Review of a minibinder against the endonuclease VapC

The target is the tRNA(fMet)-specific endonuclease VapC: MNKTYMLDTCICSFIMREQPEAVLKRLEQAVLRGQRIVVSAITYSEMRFGATGPKASPRHVELVDAFCARLDAILPWDRAAVDATTEIKVALRMAGTPIGPNDTAIAGHAIAAGAVLVTNNTREFERVPGLVLEDWVR

The starting design is a 77-residue minibinder: PSQANIEKLIDLLYILLEMQLRFLASGSFFYGDDDDVDVPGKDDEEVFAALSPEKKEAYFRMADVVESIVRRNRSSQ

In silico complex, binder last:
């Protein structure tokens, strides 16, 4: 079965700001094995917004778009993603452990897509039932 | 691994490296710095030259990792 990896916003930000050798080695392995690497439209929206900071230039947006164009897909926010996200919102509210709204949507999108969510923010996402995580930093 | 996947990997790695350079220069994700290093039309060398020593070091550490991965894969037959 060919794995699908969904990169979250947090791991993308980590690569840009940290010493990312472990993350880049895992990316190398996934790409060379022909595994699918995608982002949610929610993550794409966050990256586009992040590229509009006070000192940003059009080059930042161009690079975000170039990066996403080299991935296998920006997955659209479709009904399956909505349904999975809604179930997660209900479960987390009932447990009294809500997480951020974009993180909730990304988690629902990963579940709907049958993807492994790649994140270094495991403390929040581990609360989500049915979500498969990998932390490429560790 | 296929040649197409190697080319995809190399493209992704160099895009990520330039993204890091530009985001190090701007500081836009977390806190606005008063550094005015990422303006339209500046090339990568000009942006790099204006970085703080700490940010230059961060860029070189990522560049070394990227170069190592690229060399390993370009030497494949």
């Amino acid at each position: 079965m060919n794995k699908t990896y969904m990169l979250d916003t947090c791991i993308c930000s980590f690569i840009m700001r940290e010493q990312p050798e472990a993350v880049l080695k895992r990316l190398e392995q996934a790409v060379l094995r022909g595994q699918r690497i995608v982002v949610s439209a929610i993550t794409y929206s966050e990256m586009r917004f992040g590229a509009t900071g006070p000192k940003a230039s059009p080059r930042h947006v161009e690079l975000v778009d170039a990066f996403c164009a080299r991935l296998d897909a920006i997955l659209p926010w479709d009904r399956a993603a909505v349904d999975a996200t809604t179930e997660i919102k209900v479960a987390l509210r009932m447990a009294g452990t809500p997480i951020g709204p974009n993180d909730t949507a990304i988690a629902g999108h990963a579940i709907a897509a049958g993807a492994v969510l790649v994140t270094n923010n495991t403390r929040e996402f581990e609360r989500v039932p049915g979500l498969v995580l990998e932390d490429w930093v560790r | 691994p296929s040649q197409a996947n190697i080319e995809k990997l190399i493209d992704l790695l160099y895009i990520l490296l330039e993204m890091q350079l530009r985001f190090l220069a701007s500081g836009s994700f977390f806190y606005g710095d008063d550094d005015d290093v990422d303006v339209p039309g500046k090339d990568d060398e000009e942006v790099f030259a204006a970085l703080s020593p700490e940010k230059k070091e961060a860029y070189f550490r990522m560049a070394d990792v990227v170069e190592s991965i690229v060399r390993r894969n370009r030497s494949s037959q």

All structures and binding effects described here are computed, and none has been measured.

The first design makes the swaps L16A+D33S in the binder. L16, in the first helix, rests against the target's F67, while D33 sits in a loop with no lasting hold on the target. Binding is predicted to stay about the same. A16 only grazes the target's I15 and F67, but the binder's L13 picks up target L24, which may offset the smaller side chain. S33 brushes target K55.

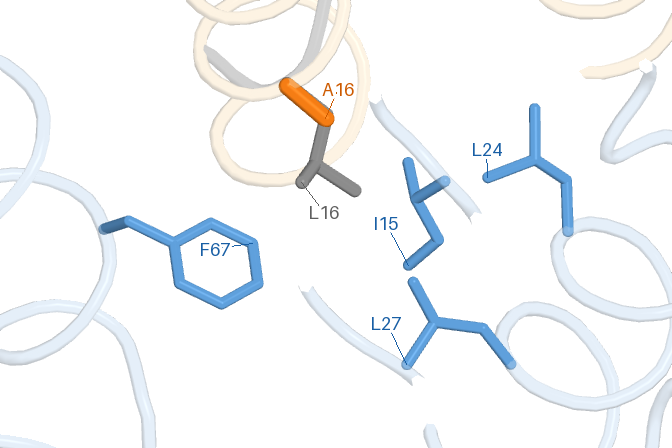
L16A beside target I15, L24, L27 and F67, with the old side chain gray, the new one orange and target residues blue. These views use one predicted model apiece and draw its polar contacts as dashes; only those that persist from model to model count as bonds in the text.

R22K+D33N again changes the idle D33, along with a first-helix arginine that lies against the target's R59, H60 and L63 and makes a backbone hydrogen bond to H60. The pair is predicted to leave binding essentially unchanged. K22 keeps H60 and L63 and loses both the hydrogen bond and the like-charge approach to R59, effects that may cancel. N33 stays off the target.

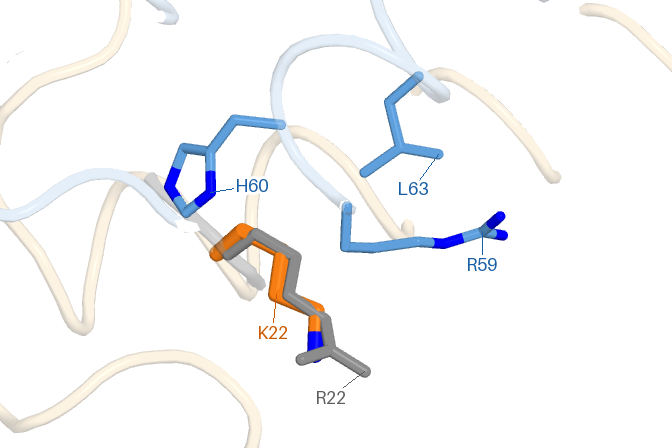
R22K with target R59, H60 and L63.

D36S replaces a loop aspartate that just reaches the target's K55. No real change in binding is predicted. Serine makes the same glancing contact, so the negative charge appears to contribute little here.

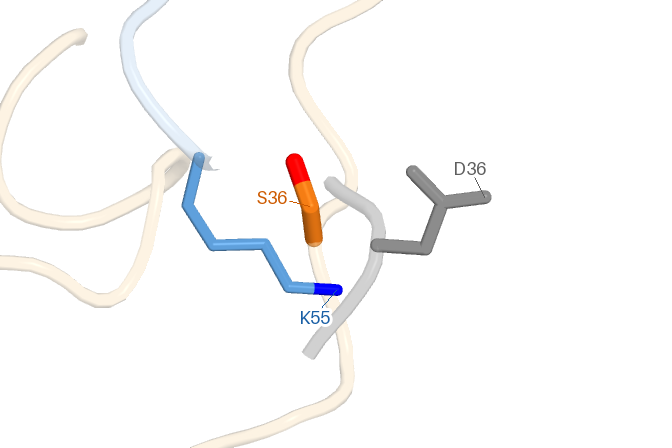
D36S with target K55.

In the binder's third helix, N73S alters a residue that hydrogen-bonds to the target's E28. Predicted binding holds level. The shorter serine loses the bond and only skims target E28 and L32, suggesting that this bond is dispensable.

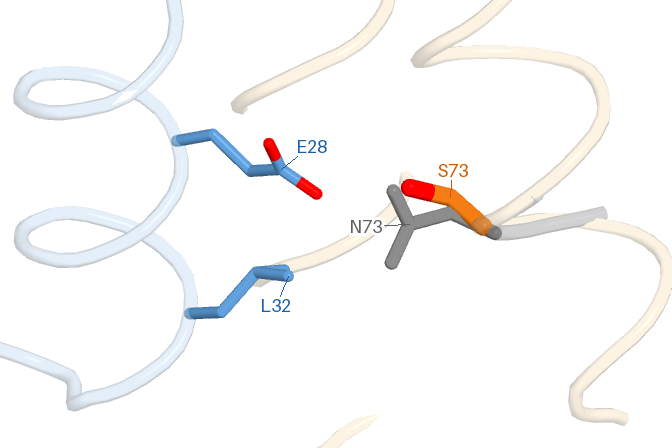
N73S with target E28 and L32.

I6V+F30G shrinks two residues in faint contact with the target, I6 in the first helix near L32 and F30 in the loop near S13. The design is predicted to bind much as before. V6 still grazes L32, and G30 lies lightly against target G50. Neither original side chain seems to carry much of the starting interface.

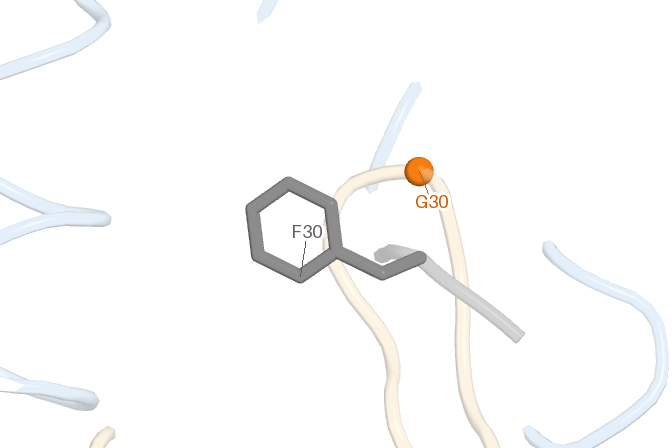
F30G, with the old binder laid onto the new pose and no target residue close enough to draw.

D38M changes a loop aspartate that hydrogen-bonds to the target's H60. The predicted effect is neutral. Methionine only brushes target K55, S57 and H60, but the binder's S26 now bonds to H60 and may make up for the loss.

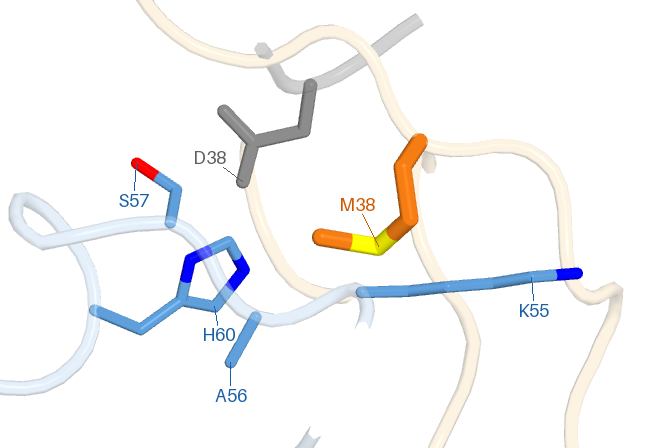
D38M with target K55, A56, S57 and H60.

F29D puts a charge in place of a loop phenylalanine lying against the target's M16 and R17. Binding is predicted to be largely unaffected. D29 finds no stable partner, not even R17, so the ring's contacts in this arrangement are probably worth little.

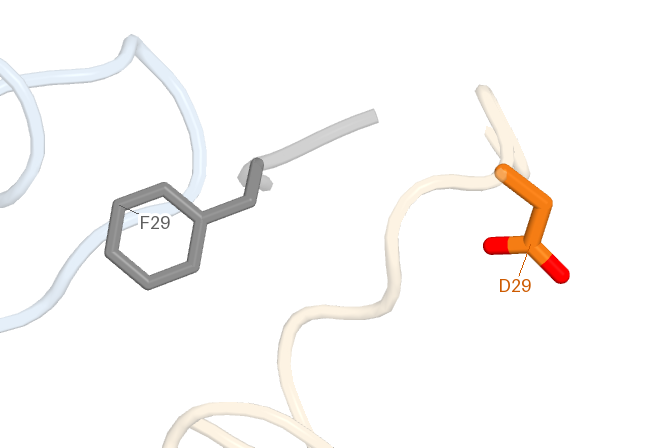
F29D, with the old binder overlaid on the new pose and no target residue near enough to show.

N73Q lengthens the amide that hydrogen-bonds to the target's E28. This is predicted to make no appreciable difference to binding. Glutamine keeps the bond, and since serine does as well without it, position 73 looks permissive.

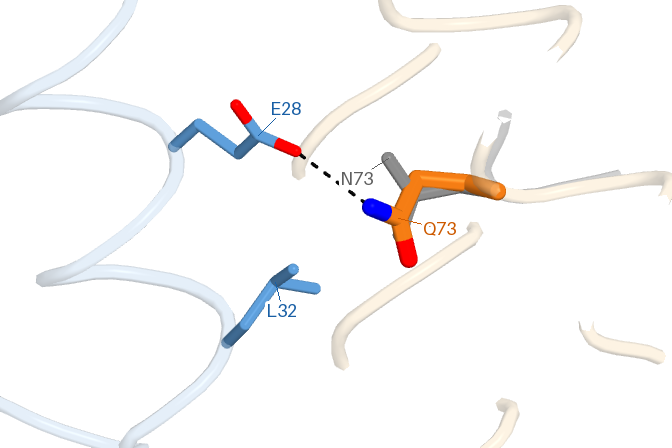
N73Q with target E28 and L32.

L9K+F30M pairs a swap in the first helix, where L9 nestles against the target's E28, V31 and L32, with one at F30, which skims target S13. Together they are predicted to diminish binding sharply. K9 keeps only V31 of those three partners and forms a salt bridge with target D72, while M30 meets target H60. The binder's K8 also loses V31, and R22 its bond to H60. The likeliest cause is a charge replacing leucine on a largely hydrophobic patch, especially as position 30 has tolerated glycine, though neither swap is tested alone.

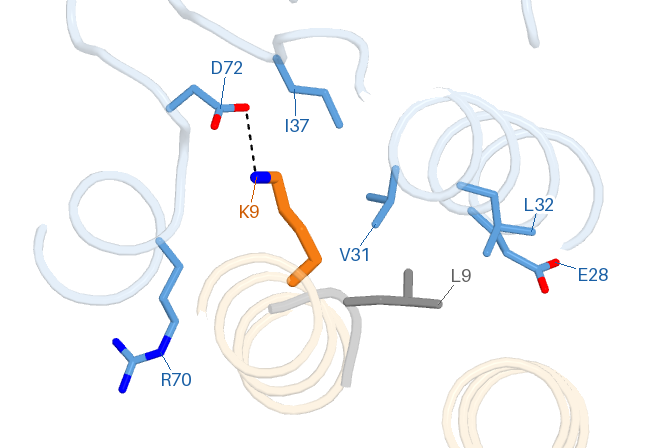
L9K with target E28, V31, L32, I37, R70 and D72.

F23W enlarges a first-helix ring that sits against the target's M16, A51 and H60. The prediction is for about equal binding. Tryptophan gives up those partners and lies against target R17, so this region seems to accept an aromatic ring in more than one position.

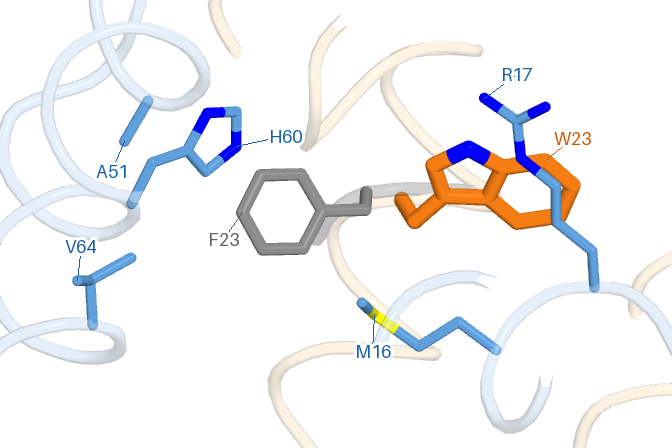
F23W with target M16, R17, A51, H60 and V64.

F23Y+F29Q changes the same ring together with F29, the loop residue against the target's M16 and R17. Predicted binding scarcely moves. Y23 shifts to R17 as tryptophan does, and Q29 only grazes that arginine. This fits the tolerance each position has shown separately. The running best is still the starting design.

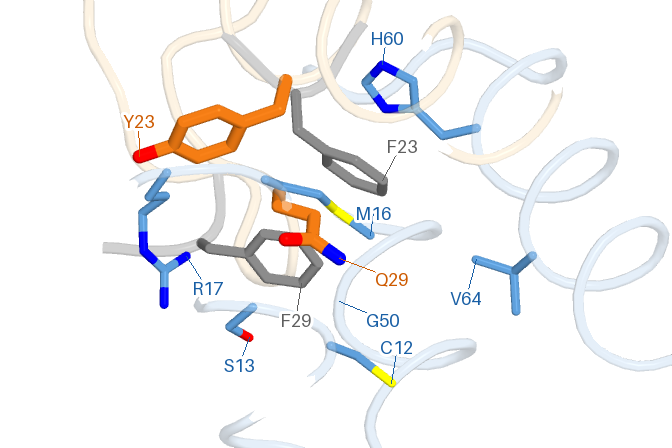
F23Y+F29Q with target C12, S13, M16, R17, G50, H60 and V64.

P40K replaces a loop proline in slight contact with the target's S57. The swap is predicted to boost binding, and this design becomes the running best. K40 hydrogen-bonds to the backbone of target P54 and A56 and lies along A56 and S57. Lysine offers reach and hydrogen-bond donors that proline lacks, which probably helps fasten the two loops together, and removing proline may also free the binder's backbone. Nearby contacts rearrange: the binder's S26 takes over from D38 in bonding to target H60, Y31 meets target R17, and F23 reaches target V64.

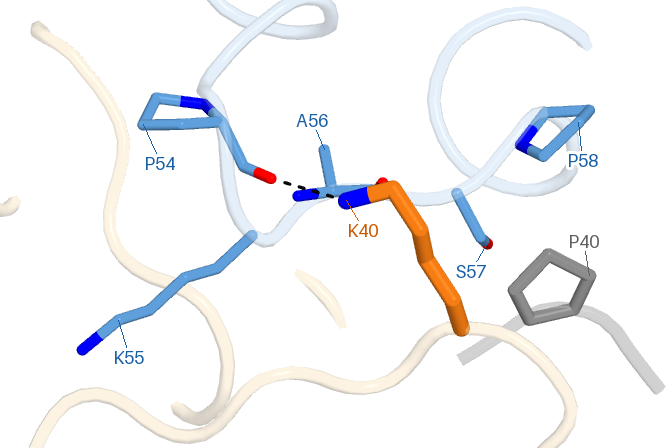
P40K with target P54, K55, A56, S57 and P58.

With K40 carried forward, M62I changes a third-helix methionine that contacts the target's I15, P20 and L24. Binding is predicted to match the running best. The branched isoleucine keeps P20 and trades the other two for target R17, while the binder's L16, Q20 and L24 gain contacts. The surface seems able to settle around either hydrophobic shape.

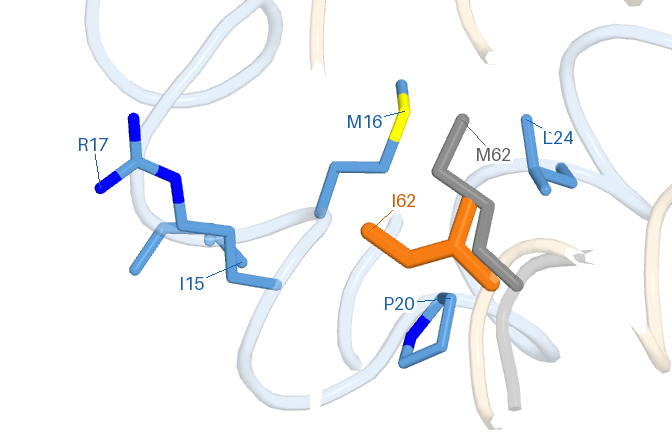
M62I with target I15, M16, R17, P20 and L24.

Y31F removes the hydroxyl from a loop tyrosine resting on the target's R17. No notable shift in binding is predicted. F31 drifts off the target, and the binder's D33 loses a salt bridge with R17, which suggests that neither link to this arginine matters much.

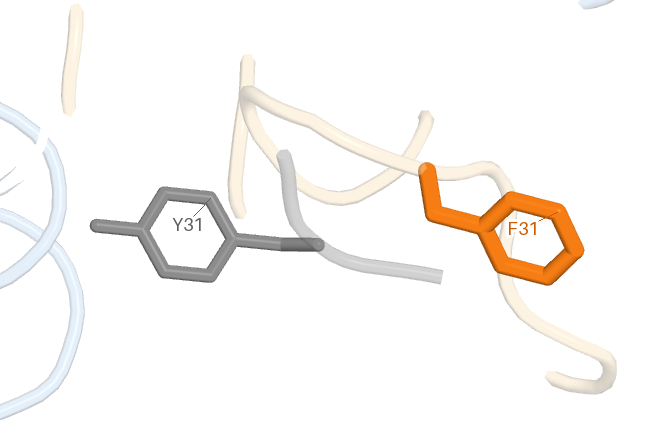
Y31F, with the old binder superposed on the new pose and no target residue close enough to draw.

D38P+A58R alters D38, which now lies against the target's K55, and a third-helix alanine that makes no regular contact. The combination is predicted to diminish binding. P38 leaves the target, R58 merely brushes target R17 and Q19, and the binder's F23 loses target A51, H60 and V64. Proline may distort the loop leading to K40, or R58 may be unwelcome beside another arginine, but the two effects cannot be separated.

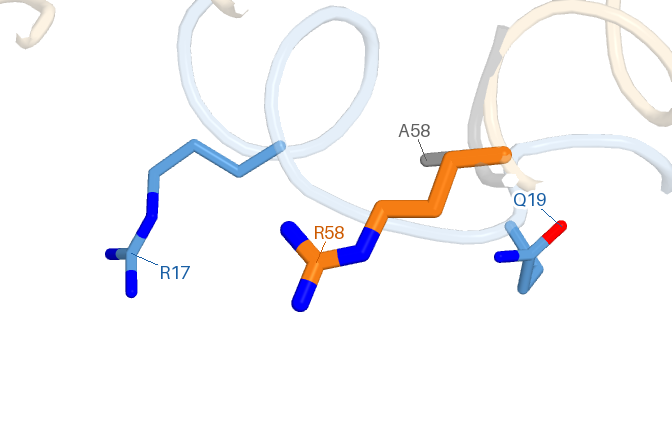
A58R with target R17 and Q19.

F29Y+D33S changes two loop residues. In the running best, F29 contacts the target's E46 and G50, and D33 has its salt bridge with target R17. The pair is predicted to boost binding, and both swaps join K40 in the new running best. Y29 lies against target F49 and G50 and forms a backbone-to-backbone hydrogen bond with G50, which the binder's F30 now also contacts. S33 lets go of the target. A better-seated loop plausibly outweighs the lost salt bridge, although the gain cannot be assigned to either swap alone.

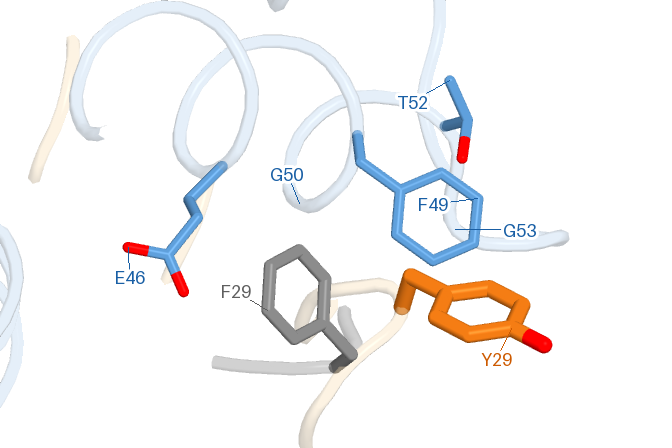
F29Y with target E46, F49, G50, T52 and G53.

D38E adds one methylene to the aspartate lying against the target's K55. Despite keeping the charge, it is predicted to diminish binding. E38 loses hold of the target, the binder's S26 exchanges its bond to target H60 for one to the K55 backbone, and binder F23 and S28 both lose target G50. Methionine is tolerated here in the starting design, so the need for aspartate's fit probably arises only once the loop is seated against the target.

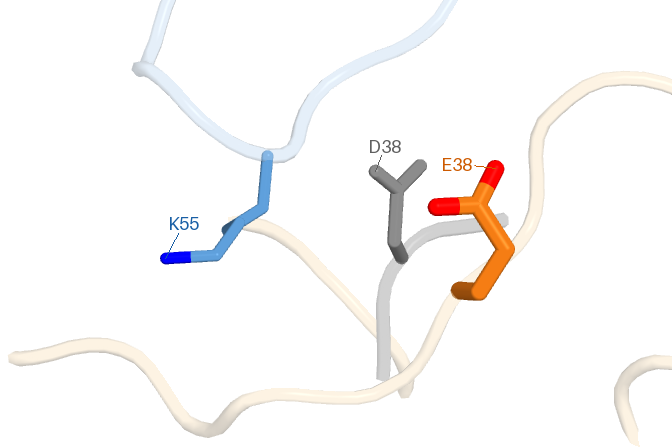
D38E with target K55.

Y29F+R61K takes the hydroxyl off the ring that contacts the target's F49 and G50, and changes a third-helix arginine that grazes target Q19. This design is predicted to diminish binding relative to the running best. F29 keeps the backbone bond to G50 but loses its packing against both residues, as does the binder's F30, while K61 makes fuller contact with Q19. With the losses concentrated in the loop, tyrosine appears to help seat it, though K61 may share responsibility.

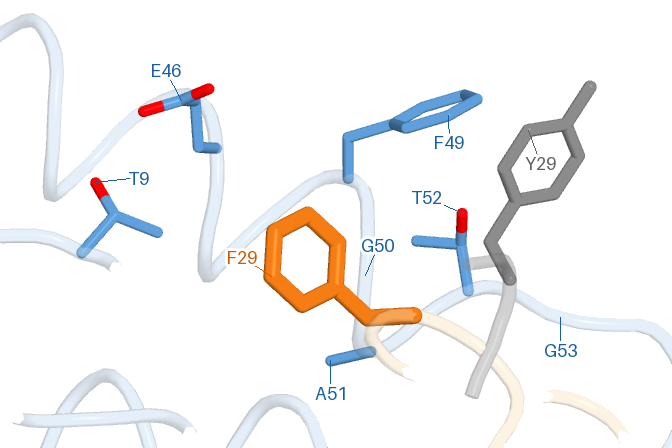
Y29F with target T9, E46, F49, G50, A51, T52 and G53.

I6L+V39I changes I6, which skims the target's L32, and a loop valine that contacts target A56 and shares a backbone hydrogen bond with K55. The two swaps are predicted to diminish binding. L6 makes the same faint contact as before, but I39 gives up both of valine's interactions and turns to target H60. The binder's S26 loses its bond to H60, and F23 and Y29 lose target G50. The extra bulk at 39 probably displaces the loop, although that swap is not isolated.

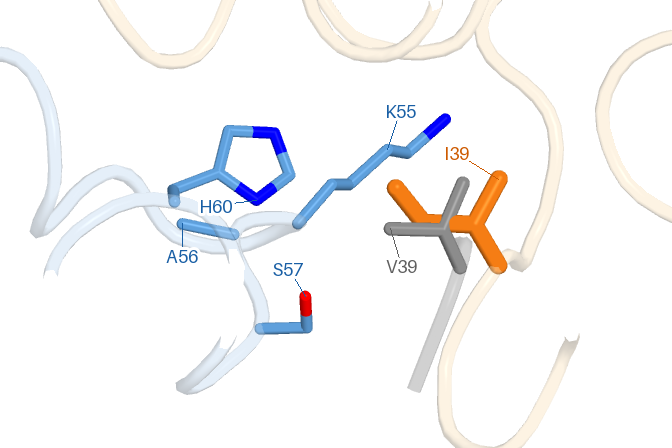
V39I with target K55, A56, S57 and H60.

The best design overall carries F29Y+D33S+P40K and is predicted to bind better than the start, with a confidently modelled interface: PSQANIEKLIDLLYILLEMQLRFLASGSYFYGSDDDVDVKGKDDEEVFAALSPEKKEAYFRMADVVESIVRRNRSSQ

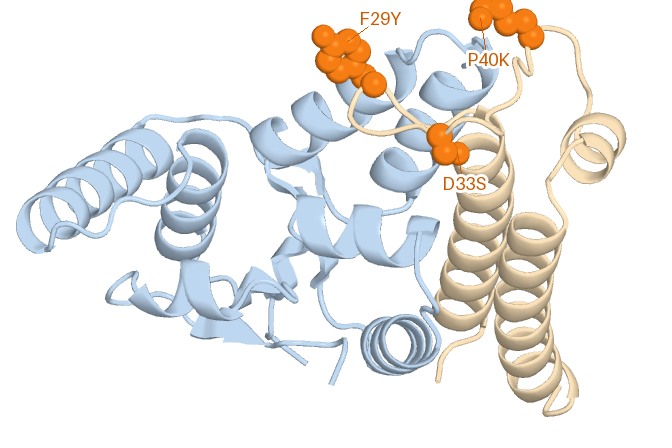
The final complex, with the target pale blue, the binder pale orange and the side chains that differ from the start as orange spheres.

The predictions favor a binder that covers VapC's hydrophobic helical surface and also grips the stretch from target F49 to S57. On the first helix, binder L9 meets target V31 and L32, while L12, I15, M19 and F23 cover a patch that includes target M16, L63, V64 and F67. Binder M62, V65 and I69 lie over target L24. Salt bridges border this core, joining binder K8, D11, E18 and R72 to target D72, R70, R59 and E28 respectively. Many of these positions are never varied, so their importance is inferred from the model. Position 9 is best kept hydrophobic, 23 accepts all three aromatics tried, and 16, 62 and 73 allow some latitude.

The predicted gains come from the binder's loop. They favor lysine at 40, bonding to the backbone of target P54 and A56, and tyrosine at 29 against target F49 and G50, accompanied by serine at 33. With that loop in place, they favor keeping aspartate at 38 and valine at 39 beside target K55 and A56. Glutamate at 38 is the one swap to avoid on its own evidence. Lysine at 9, proline at 38, isoleucine at 39 and a return to phenylalanine at 29 are suspect, each having appeared with a second swap in a design predicted to bind less well.